Client: The target is a putative PIN family toxin from a Candidatus Amesbacteria toxin-antitoxin system.

Target sequence: MARVAIDSNVFVSALLFGGKPSACLKLVYEQEIIGITSDPVISETLDVLAKKFKFAIGQLEETRKLIEKNFIKVYPSITLNVSRDPDDNRILETALAGKCEFIITGDTDLLTLKKFKSILILTPSDFLKPLTDTA

Starting minibinder: SEDFFDELNKRILRQLIRNLKDQGVSEDEVKEFLIDEFIEFAKAADDDDDDDANEEQLDKIIDLIDEVYA

Folding the sequences together gives this model.
């Protein structure tokens, strides 16, 4: 099974708005792929929901529990400074610690890298293409 | 394949709309906010130009807003 790290904006879009981001999370929920996350990625996700979408504390705790129930949480021991955006570095650290094959993101700065070590950086659409093409 | 995430999205979004309504935000203001955020986050999470799927999801959002404000 593929091991994937999902960035915070993909989490937010999947939870609120559905679409291909939601299809990626559904694969994790259905145990067709292994989802990898970390406390910094979860915290960023919850910060966006709290600050931009005004989630109440109870909703934030429910969201945290949902993510932690379905994703394997890793604890990166290495700090990276590859990107100027600290949140990009947190997802790279998470994927490295989780031995991920893929990072699923819409962030153009990360996508411009295309690859970090052996980890492929893809949009939700691009990640889902191989699954649909092999069907 | 269940519709688990479809029901989850609806539950989360409905609660968000109720919270905004309870704070006195008008229906038009909620529509403008959520339409803008949907477009922004759909692009930020996946630069997909599937306009039919986006319009279908946007219609669902508008229907939920209408439901809460009814």
């Amino acid at each position: 099974m593929a091991r994937v790290a999902i960035d915070s904006n993909v989490f937010v879009s999947a939870l609120l708005f559905g679409g291909k981001p939601s299809a990626c999370l559904k694969l994790v929920y259905e145990q067709e792929i292994i989802g990898i996350t970390s406390d910094p990625v979860i915290s960023e996700t919850l910060d966006v929901l709290a600050k931009k979408f005004k989630f109440a504390i109870g909703q934030l705790e429910e969201t945290r529990k949902l993510i932690e129930k379905n994703f394997i949480k890793v604890y990166p021991s290495i700090t990276l400074n590859v990107s100027r955006d600290p949140d990009d570095n947190r997802i790279l650290e998470t994927a490295l610690a989780g031995k991920c094959e893929f990072i699923i993101t819409g962030d153009t700065d990360l996508l411009t890298l295309k690859k970090f070590k052996s980890i492929l950086i893809l949009t939700p659409s691009d990640f889902l293409k191989p699954l649909t093409d092999t069907a | 394949s269940e519709d688990f995430f479809d029901e989850l999205n609806k539950r989360i979004l409905r609660q968000l709309i109720r919270n905004l309504k309870d704070q006195g935000v008008s229906e038009d203001e909620v529509k403008e906010f959520l339409i803008d955020e949907f477009i922004e986050f759909a692009k930020a999470a996946d630069d997909d130009d599937d306009d039919d799927a986006n319009e279908e999801q946007l219609d669902k959002i508008i229907d939920l807003i209408d439901e809460v404000y009814a």

Consultant: All structures and binding outcomes here are computed, not measured.

Client: If we change the binder's leucine 8 to phenylalanine and asparagine 9 to aspartate, does it lose grip?

Consultant: Yes, its predicted grip loosens. Phe8 still rests on the target's Leu66, but Asp9 trades hydrogen bonds to the target's Ala14 and Leu15 backbone for one to Ser22. Unlike asparagine, aspartate cannot donate to backbone carbonyls, which may matter. The starting design remains our template.

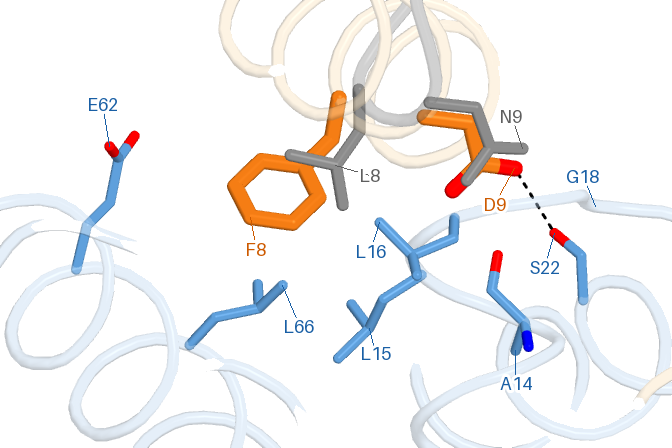
Leucine 8 to phenylalanine and asparagine 9 to aspartate near the target's Leu15, Ser22 and Leu66, with old side chains gray, new ones orange and target residues blue. Dashes in these pictures mark polar contacts in a single prediction; the text goes by what most predictions agree on, which may be fewer bonds.

Client: Might arginine 11 to isoleucine with phenylalanine 33 to leucine bind more poorly?

Consultant: Yes, poorer binding is expected. Ile11 gives up a salt bridge to the target's Glu62. Leu33 still meets the target's Phe53, but the binder's Phe41 and Ala45 lose some packing. Neither edit stays.

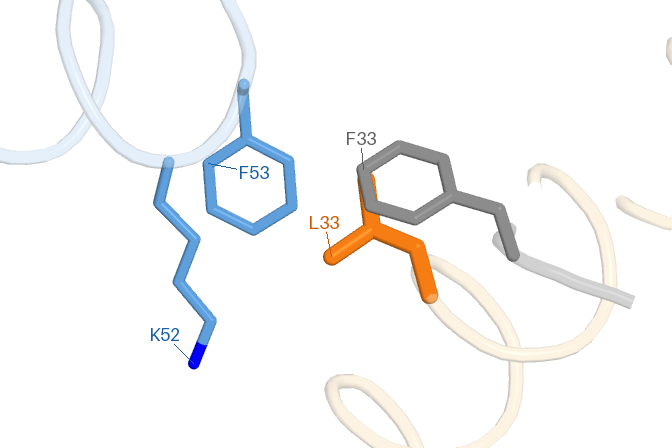
Phenylalanine 33 to leucine beside the target's Lys52 and Phe53.

Client: Identify the impact of phenylalanine 4 to arginine with aspartate 48 to glutamine.

Consultant: Predicted strength is about the same, so the template stands. Arg4 leaves the target's Tyr29, and binder position 48, which only grazed the target's Ser125, has no steady partner. These contacts seem dispensable here.

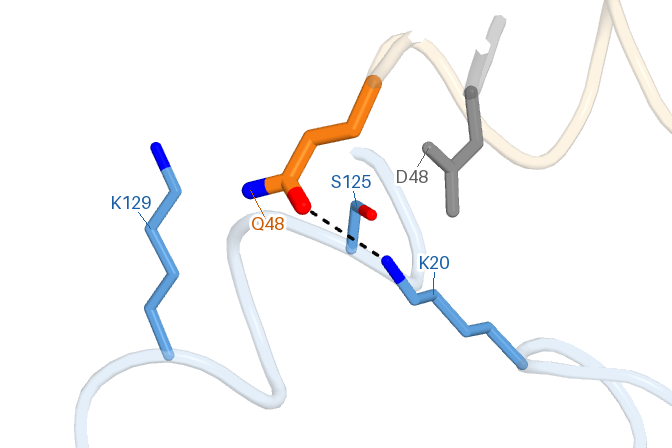
Aspartate 48 to glutamine near the target's Lys20, Ser125 and Lys129.

Client: Would leucine 16 to glutamine with alanine 42 to arginine loosen the grip?

Consultant: No, the modelled grip is much the same. Gln16 swaps packing against the target's Phe53 for hydrogen bonds to its backbone and Gln59. Arg42 reaches the target's backbone at Phe17 and Gly18, but the binder's Asp46 loses its bonds to the target's Ser125. Gains and losses may cancel, and the template is unchanged.

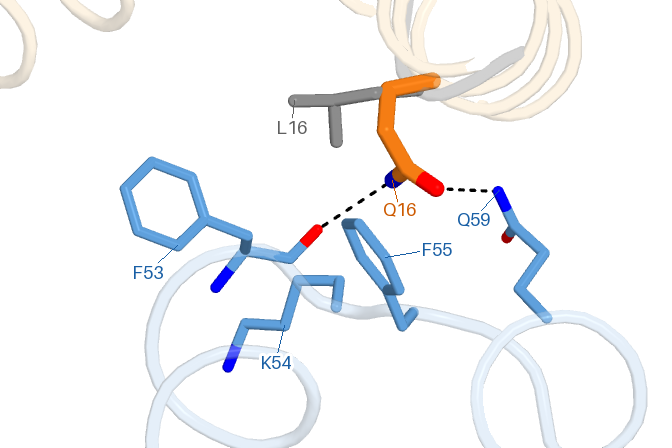
Leucine 16 to glutamine beside the target's Phe53, Phe55 and Gln59.

Client: Should we expect poorer binding from asparagine 19 to arginine with aspartate 46 to tyrosine?

Consultant: No, it is predicted to bind better, and becomes the template. Arg19 keeps the hydrogen bond to the target's Gln59 and adds one to the Lys54 backbone. In the binder's loop, Tyr46 leaves the target's Pro124 and Ser125 to lie on Gly19 and Pro21, bonding to the Gly18 backbone. A flat ring plausibly suits that glycine-rich surface, though either edit could be responsible.

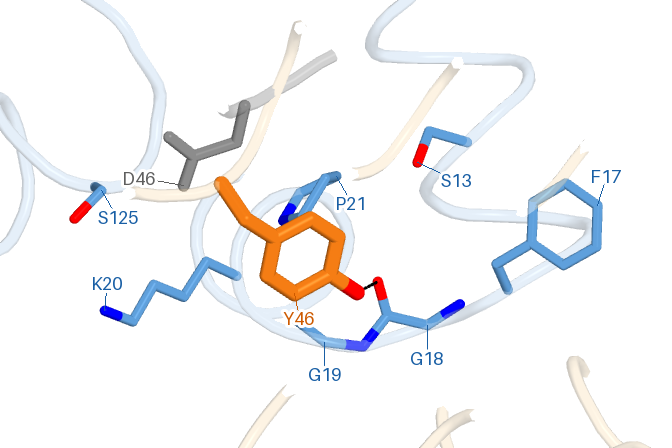
Aspartate 46 to tyrosine near the target's Gly18, Gly19, Pro21 and Ser125.

Client: What is the effect of glutamine 15 to proline with alanine 45 to glutamine?

Consultant: Predicted strength falls, so both are dropped. Gln45 gains packing on the target's Val10, Pro21 and Pro124, but Pro15 loses a hydrogen bond to the target's Gln59. Proline may also distort the binder's first helix.

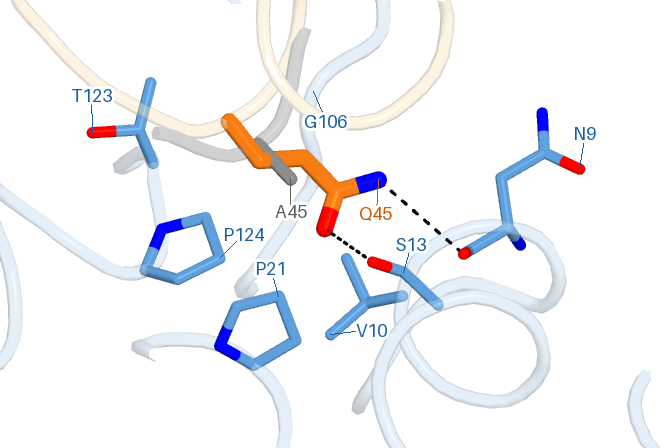
Alanine 45 to glutamine among the target's Val10, Pro21 and Pro124.

Client: Does phenylalanine 5 to arginine with alanine 45 to serine cost any grip?

Consultant: Yes, the computed grip loosens sharply, and the template stays. Phe5 lay across the target's Leu25, Lys26 and Tyr29, whereas Arg5 keeps only Tyr29. Ser45 touches the target's Lys20 and Pro21. Replacing a ring with a charge on that largely hydrophobic patch is the likelier cause.

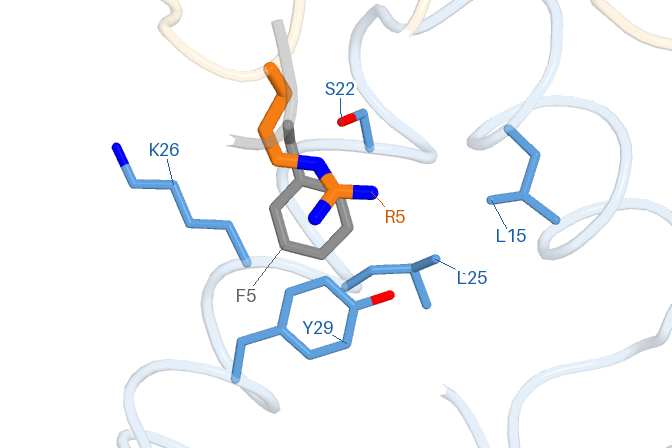
Phenylalanine 5 to arginine beside the target's Leu25, Lys26 and Tyr29.

Client: Might alanine 45 to aspartate with tyrosine 46 to tryptophan bind less well?

Consultant: No, predicted binding is similar, and neither is adopted. Asp45 bonds to the target's Gly106 backbone, while Trp46 spreads over the target's Phe17, Gly18, Gly19 and Pro21. The binder's Ile12 loses some packing, and the new contacts bring no net gain.

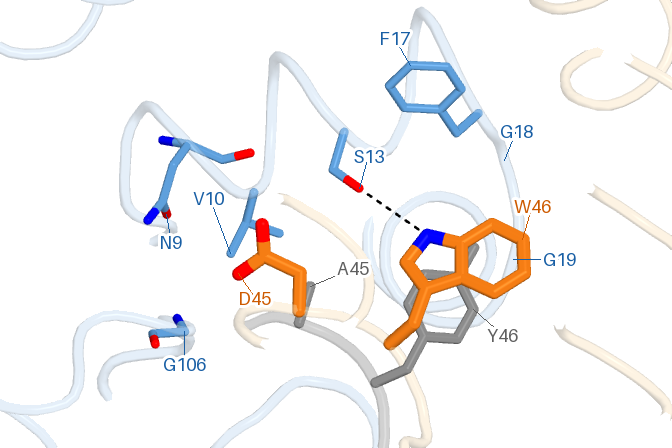
Alanine 45 to aspartate and tyrosine 46 to tryptophan near the target's Ser13, Phe17 and Gly106.

Client: How do alanine 44 to glycine and alanine 45 to methionine affect binding?

Consultant: Predicted strength increases, giving a new template. Where Ala45 only brushed the surface, Met45 nestles among the target's Asn9, Val10, Ser13, Pro21, Gly106 and Pro124, and forms a backbone hydrogen bond with Ser125. Its long, flexible side chain seems to fill a hollow. Gly44 makes little contact but may help the loop settle.

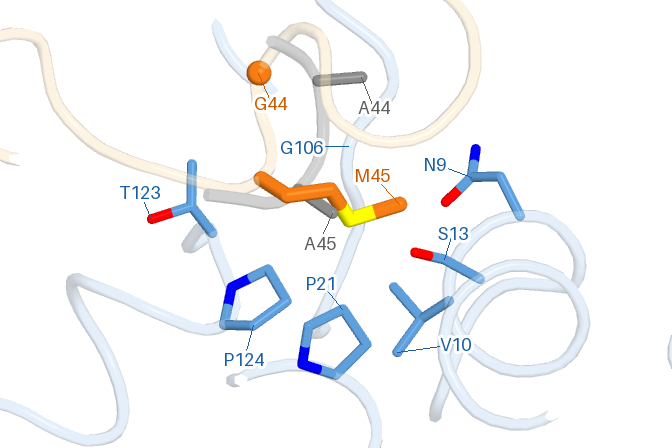
Alanine 44 to glycine and alanine 45 to methionine by the target's Val10, Pro21, Gly106 and Pro124.

Client: Would phenylalanine 4 to histidine, glycine 44 to histidine and tyrosine 46 to alanine weaken the grip?

Consultant: Yes, the predicted grip weakens, so the template holds. His4 loses the target's Tyr29 and Leu66, and His44 gains no firm contact. Ala46 gives up tyrosine's hold on the target's Lys20 and Pro21, probably being too short to reach.

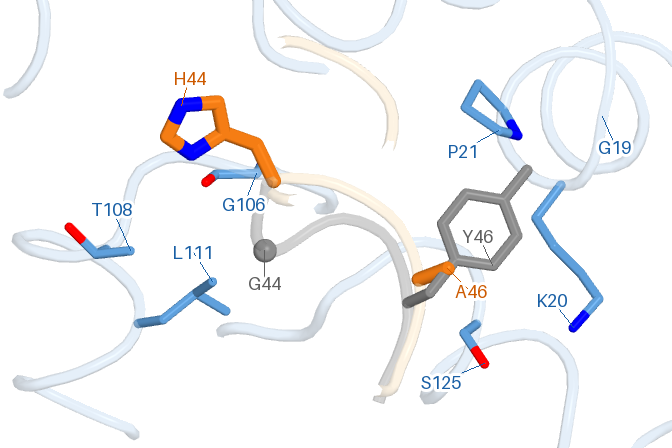
Glycine 44 to histidine and tyrosine 46 to alanine near the target's Lys20, Pro21 and Gly106.

Client: Is poorer binding likely with leucine 8 to arginine, isoleucine 12 to leucine and phenylalanine 38 to tyrosine?

Consultant: Yes, poorer binding is predicted, and none is kept. Arg8 gains a salt bridge to the target's Glu62, and Tyr38 stays on the target's Phe17. However, binder positions 8 and 12 both leave the target's Leu15, and Leu12 also loses the target's Leu16. The salt bridge apparently cannot replace that hydrophobic fit.

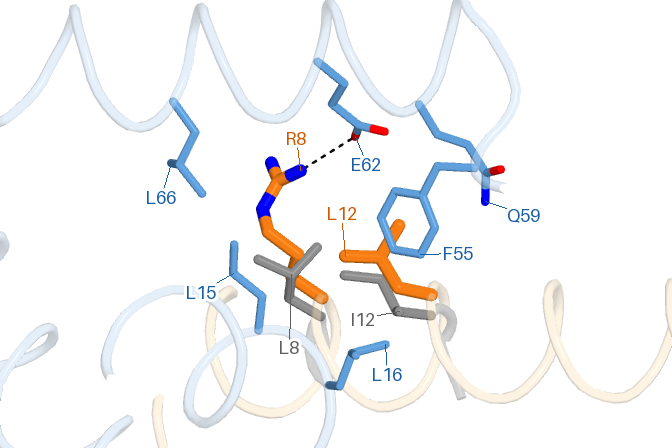
Leucine 8 to arginine and isoleucine 12 to leucine near the target's Leu15, Phe55 and Glu62.

Client: Identify the impact of alanine 42 to serine, asparagine 54 to lysine and glutamine 57 to valine.

Consultant: Computed strength rises, and all three join the template. Val57 packs against the target's Phe17, where glutamine bonded to the backbone, so covering that ring may help. Ser42 and Lys54 have no steady partners here, so contacts cannot explain any part they play.

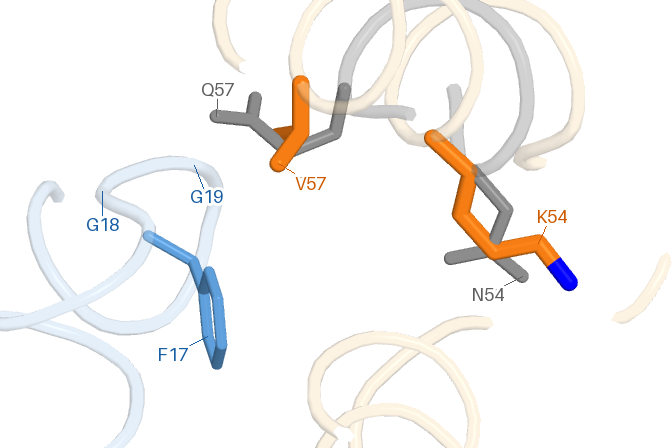
Asparagine 54 to lysine and glutamine 57 to valine, with the target's Phe17, Gly18 and Gly19.

Client: With phenylalanine 4 to isoleucine and leucine 13 to phenylalanine, does the grip slip?

Consultant: Yes, greatly in the prediction, so both are discarded. Ile4 keeps the target's Tyr29 but loses Leu66. Phe13 adds the target's Phe17 to its Leu16 contact, yet the binder's Phe5 and Ile12 each lose a partner. The bulkier ring may be displacing the helix.

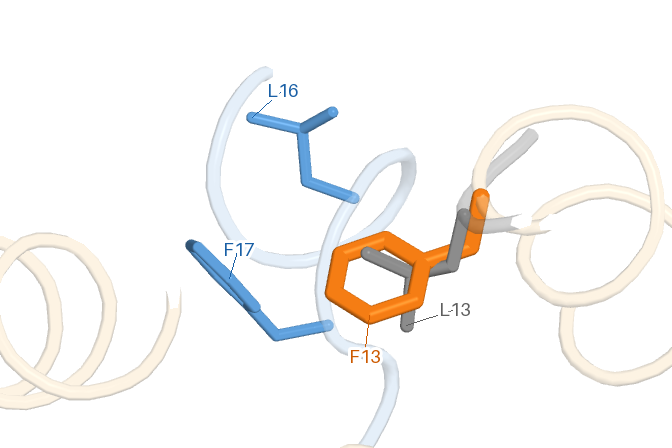
Leucine 13 to phenylalanine against the target's Leu16 and Phe17.

Client: Might leucine 16 to isoleucine, phenylalanine 41 to isoleucine and isoleucine 65 to threonine bind more poorly?

Consultant: No, better binding is expected, and this becomes the template. Ile16 packs against the target's Phe53, which leucine was only skimming. Ile41 keeps the target's Val12 and Phe53 while exchanging Val48 and Lys52 for Asn9 and Ser13. Thr65 has no steady target contact. Compact branched side chains may seat better, though no edit is isolated.

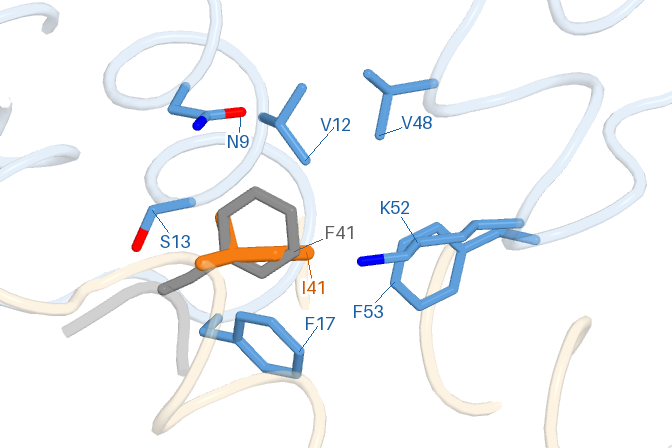
Phenylalanine 41 to isoleucine among the target's Asn9, Val12, Ser13 and Phe53.

Client: What is the impact of methionine 45 to alanine with tyrosine 46 to phenylalanine?

Consultant: Predicted strength drops steeply, and the template stays. Ala45 retains only the target's Pro21 and Pro124, probably leaving the hollow underfilled. Phe46, lacking tyrosine's hydroxyl, no longer bonds to the target's Lys20 backbone.

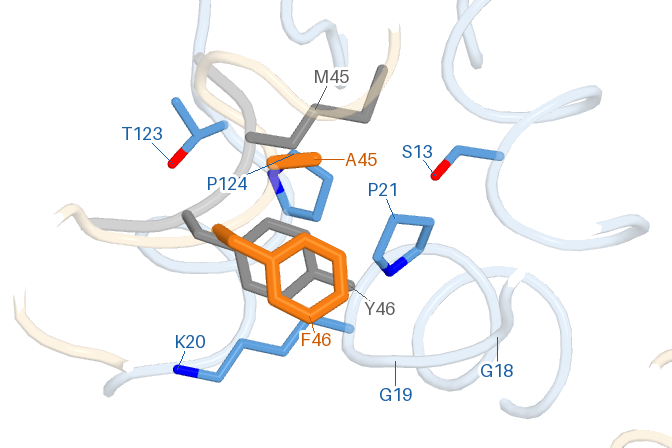
Methionine 45 to alanine and tyrosine 46 to phenylalanine near the target's Lys20, Pro21 and Pro124.

Client: Would glutamate 2 to isoleucine, arginine 19 to glutamine and tyrosine 46 to tryptophan lose grip?

Consultant: Yes, the modelled grip loosens, so none carries forward. Binder position 2 has little contact either way. Gln19 exchanges the target's Phe53 and Lys54 for Gln59, and Trp46 shifts from the target's Lys20 toward Ser13 and Phe17. Tryptophan was tolerated earlier, so it may not be the cause.

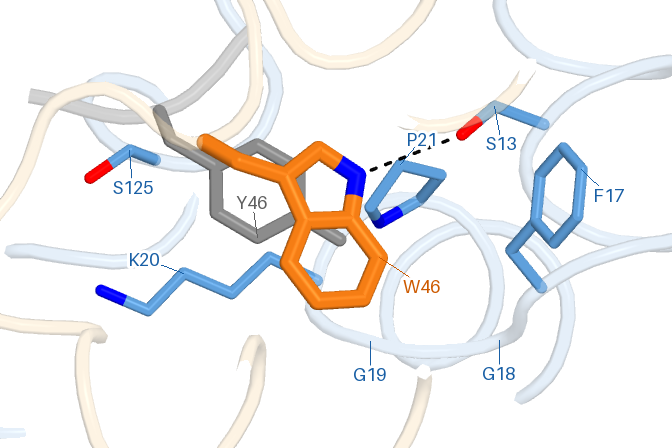
Tyrosine 46 to tryptophan near the target's Ser13, Phe17, Lys20 and Pro21.

Client: Could phenylalanine 5 to isoleucine with leucine 13 to tryptophan bind less well?

Consultant: Yes, far poorer binding is expected, and the template stands. Ile5 loses the target's Lys26. Trp13 keeps the target's Leu16 and Phe17 and adds a backbone hydrogen bond, but this is again a large ring where leucine may fit best.

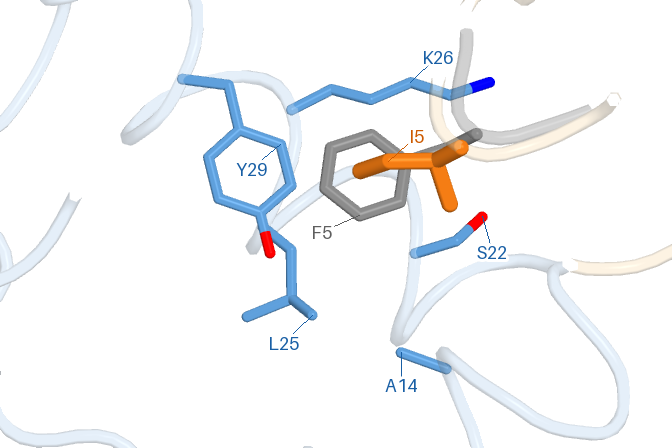
Phenylalanine 5 to isoleucine beside the target's Leu25, Lys26 and Tyr29.

Client: Identify the effect of phenylalanine 5 to methionine with tyrosine 46 to phenylalanine.

Consultant: Predicted strength decreases greatly, so neither stays. Met5 keeps phenylalanine's partners and adds the target's Ser22, so its contacts don't explain the drop. Phe46 loses all steady contact, suggesting that tyrosine's hydroxyl helps anchor the ring.

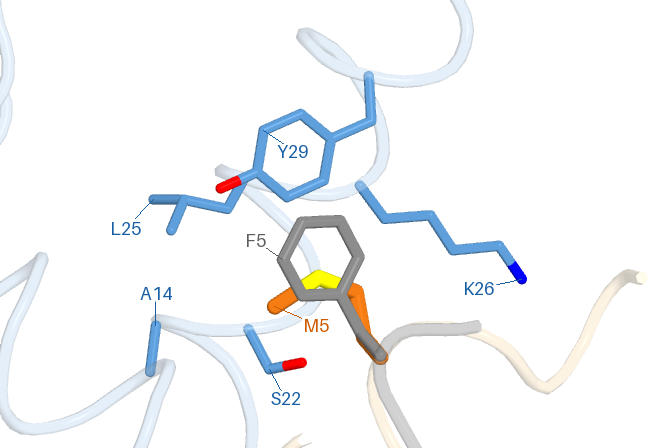
Phenylalanine 5 to methionine near the target's Ser22, Leu25, Lys26 and Tyr29.

Client: Would glutamate 40 to tyrosine with methionine 45 to isoleucine loosen the grip?

Consultant: Yes, a looser grip is predicted, and both are dropped. Tyr40 forfeits a salt bridge to the target's Lys52. Ile45 keeps only the target's Pro21 and Pro124, apparently lacking methionine's reach toward Asn9, Val10 and Ser13.

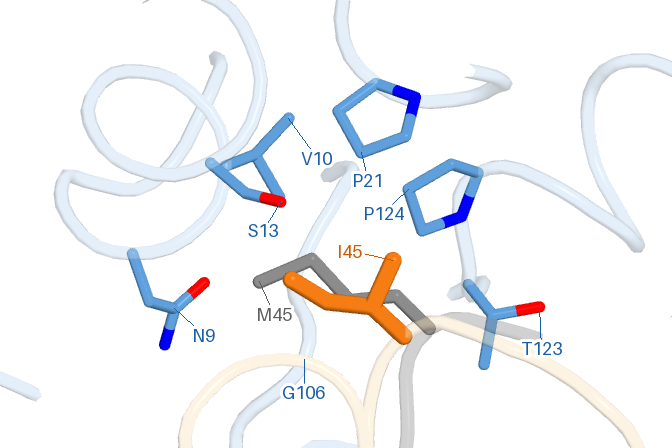
Methionine 45 to isoleucine among the target's Val10, Ser13, Pro21 and Pro124.

Client: Which design is best overall, and what does this target want?

Consultant: The best is the template from round 14, with a confidently modelled interface and far better predicted binding than the start: SEDFFDELNKRILRQIIRRLKDQGVSEDEVKEFLIDEFIEISKGMYDDDDDDAKEEVLDKIIDLTDEVYA

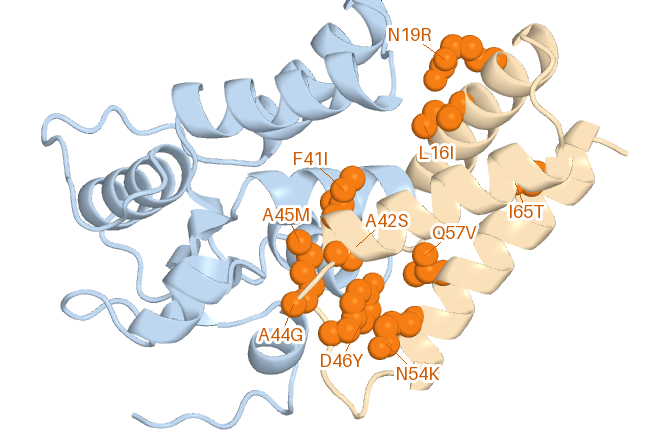
The final complex, with the target pale blue, the binder pale orange and side chains that differ from the start as orange spheres.

Consultant: Edits always came in groups, so individual preferences are inferences. On the binder's first helix, the predictions favor Phe5 across the target's Leu25, Lys26 and Tyr29, and the aliphatic Ile12, Leu13 and Ile16 along the target's Leu15, Leu16, Phe17, Phe53 and Phe55. The binder's Phe38, Val57 and Ile61 also cover the target's Phe17, while Ile41 sits compactly by the target's Val12 and Phe53.

In the binder's loop, they favor a long, unbranched Met45 between the target's Val10, Pro21 and Pro124, and a ring able to hydrogen bond at position 46, preferably tyrosine. At the rim, the binder's Arg19 meets the target's Phe53 backbone, and its Glu37, Glu40, Asp47 and Asp50 pair with the target's Lys52, Lys129 and Lys20.

They argue against replacing the binder's Phe5, putting large rings at 13 or proline at 15, shortening Met45, or removing Tyr46's hydroxyl.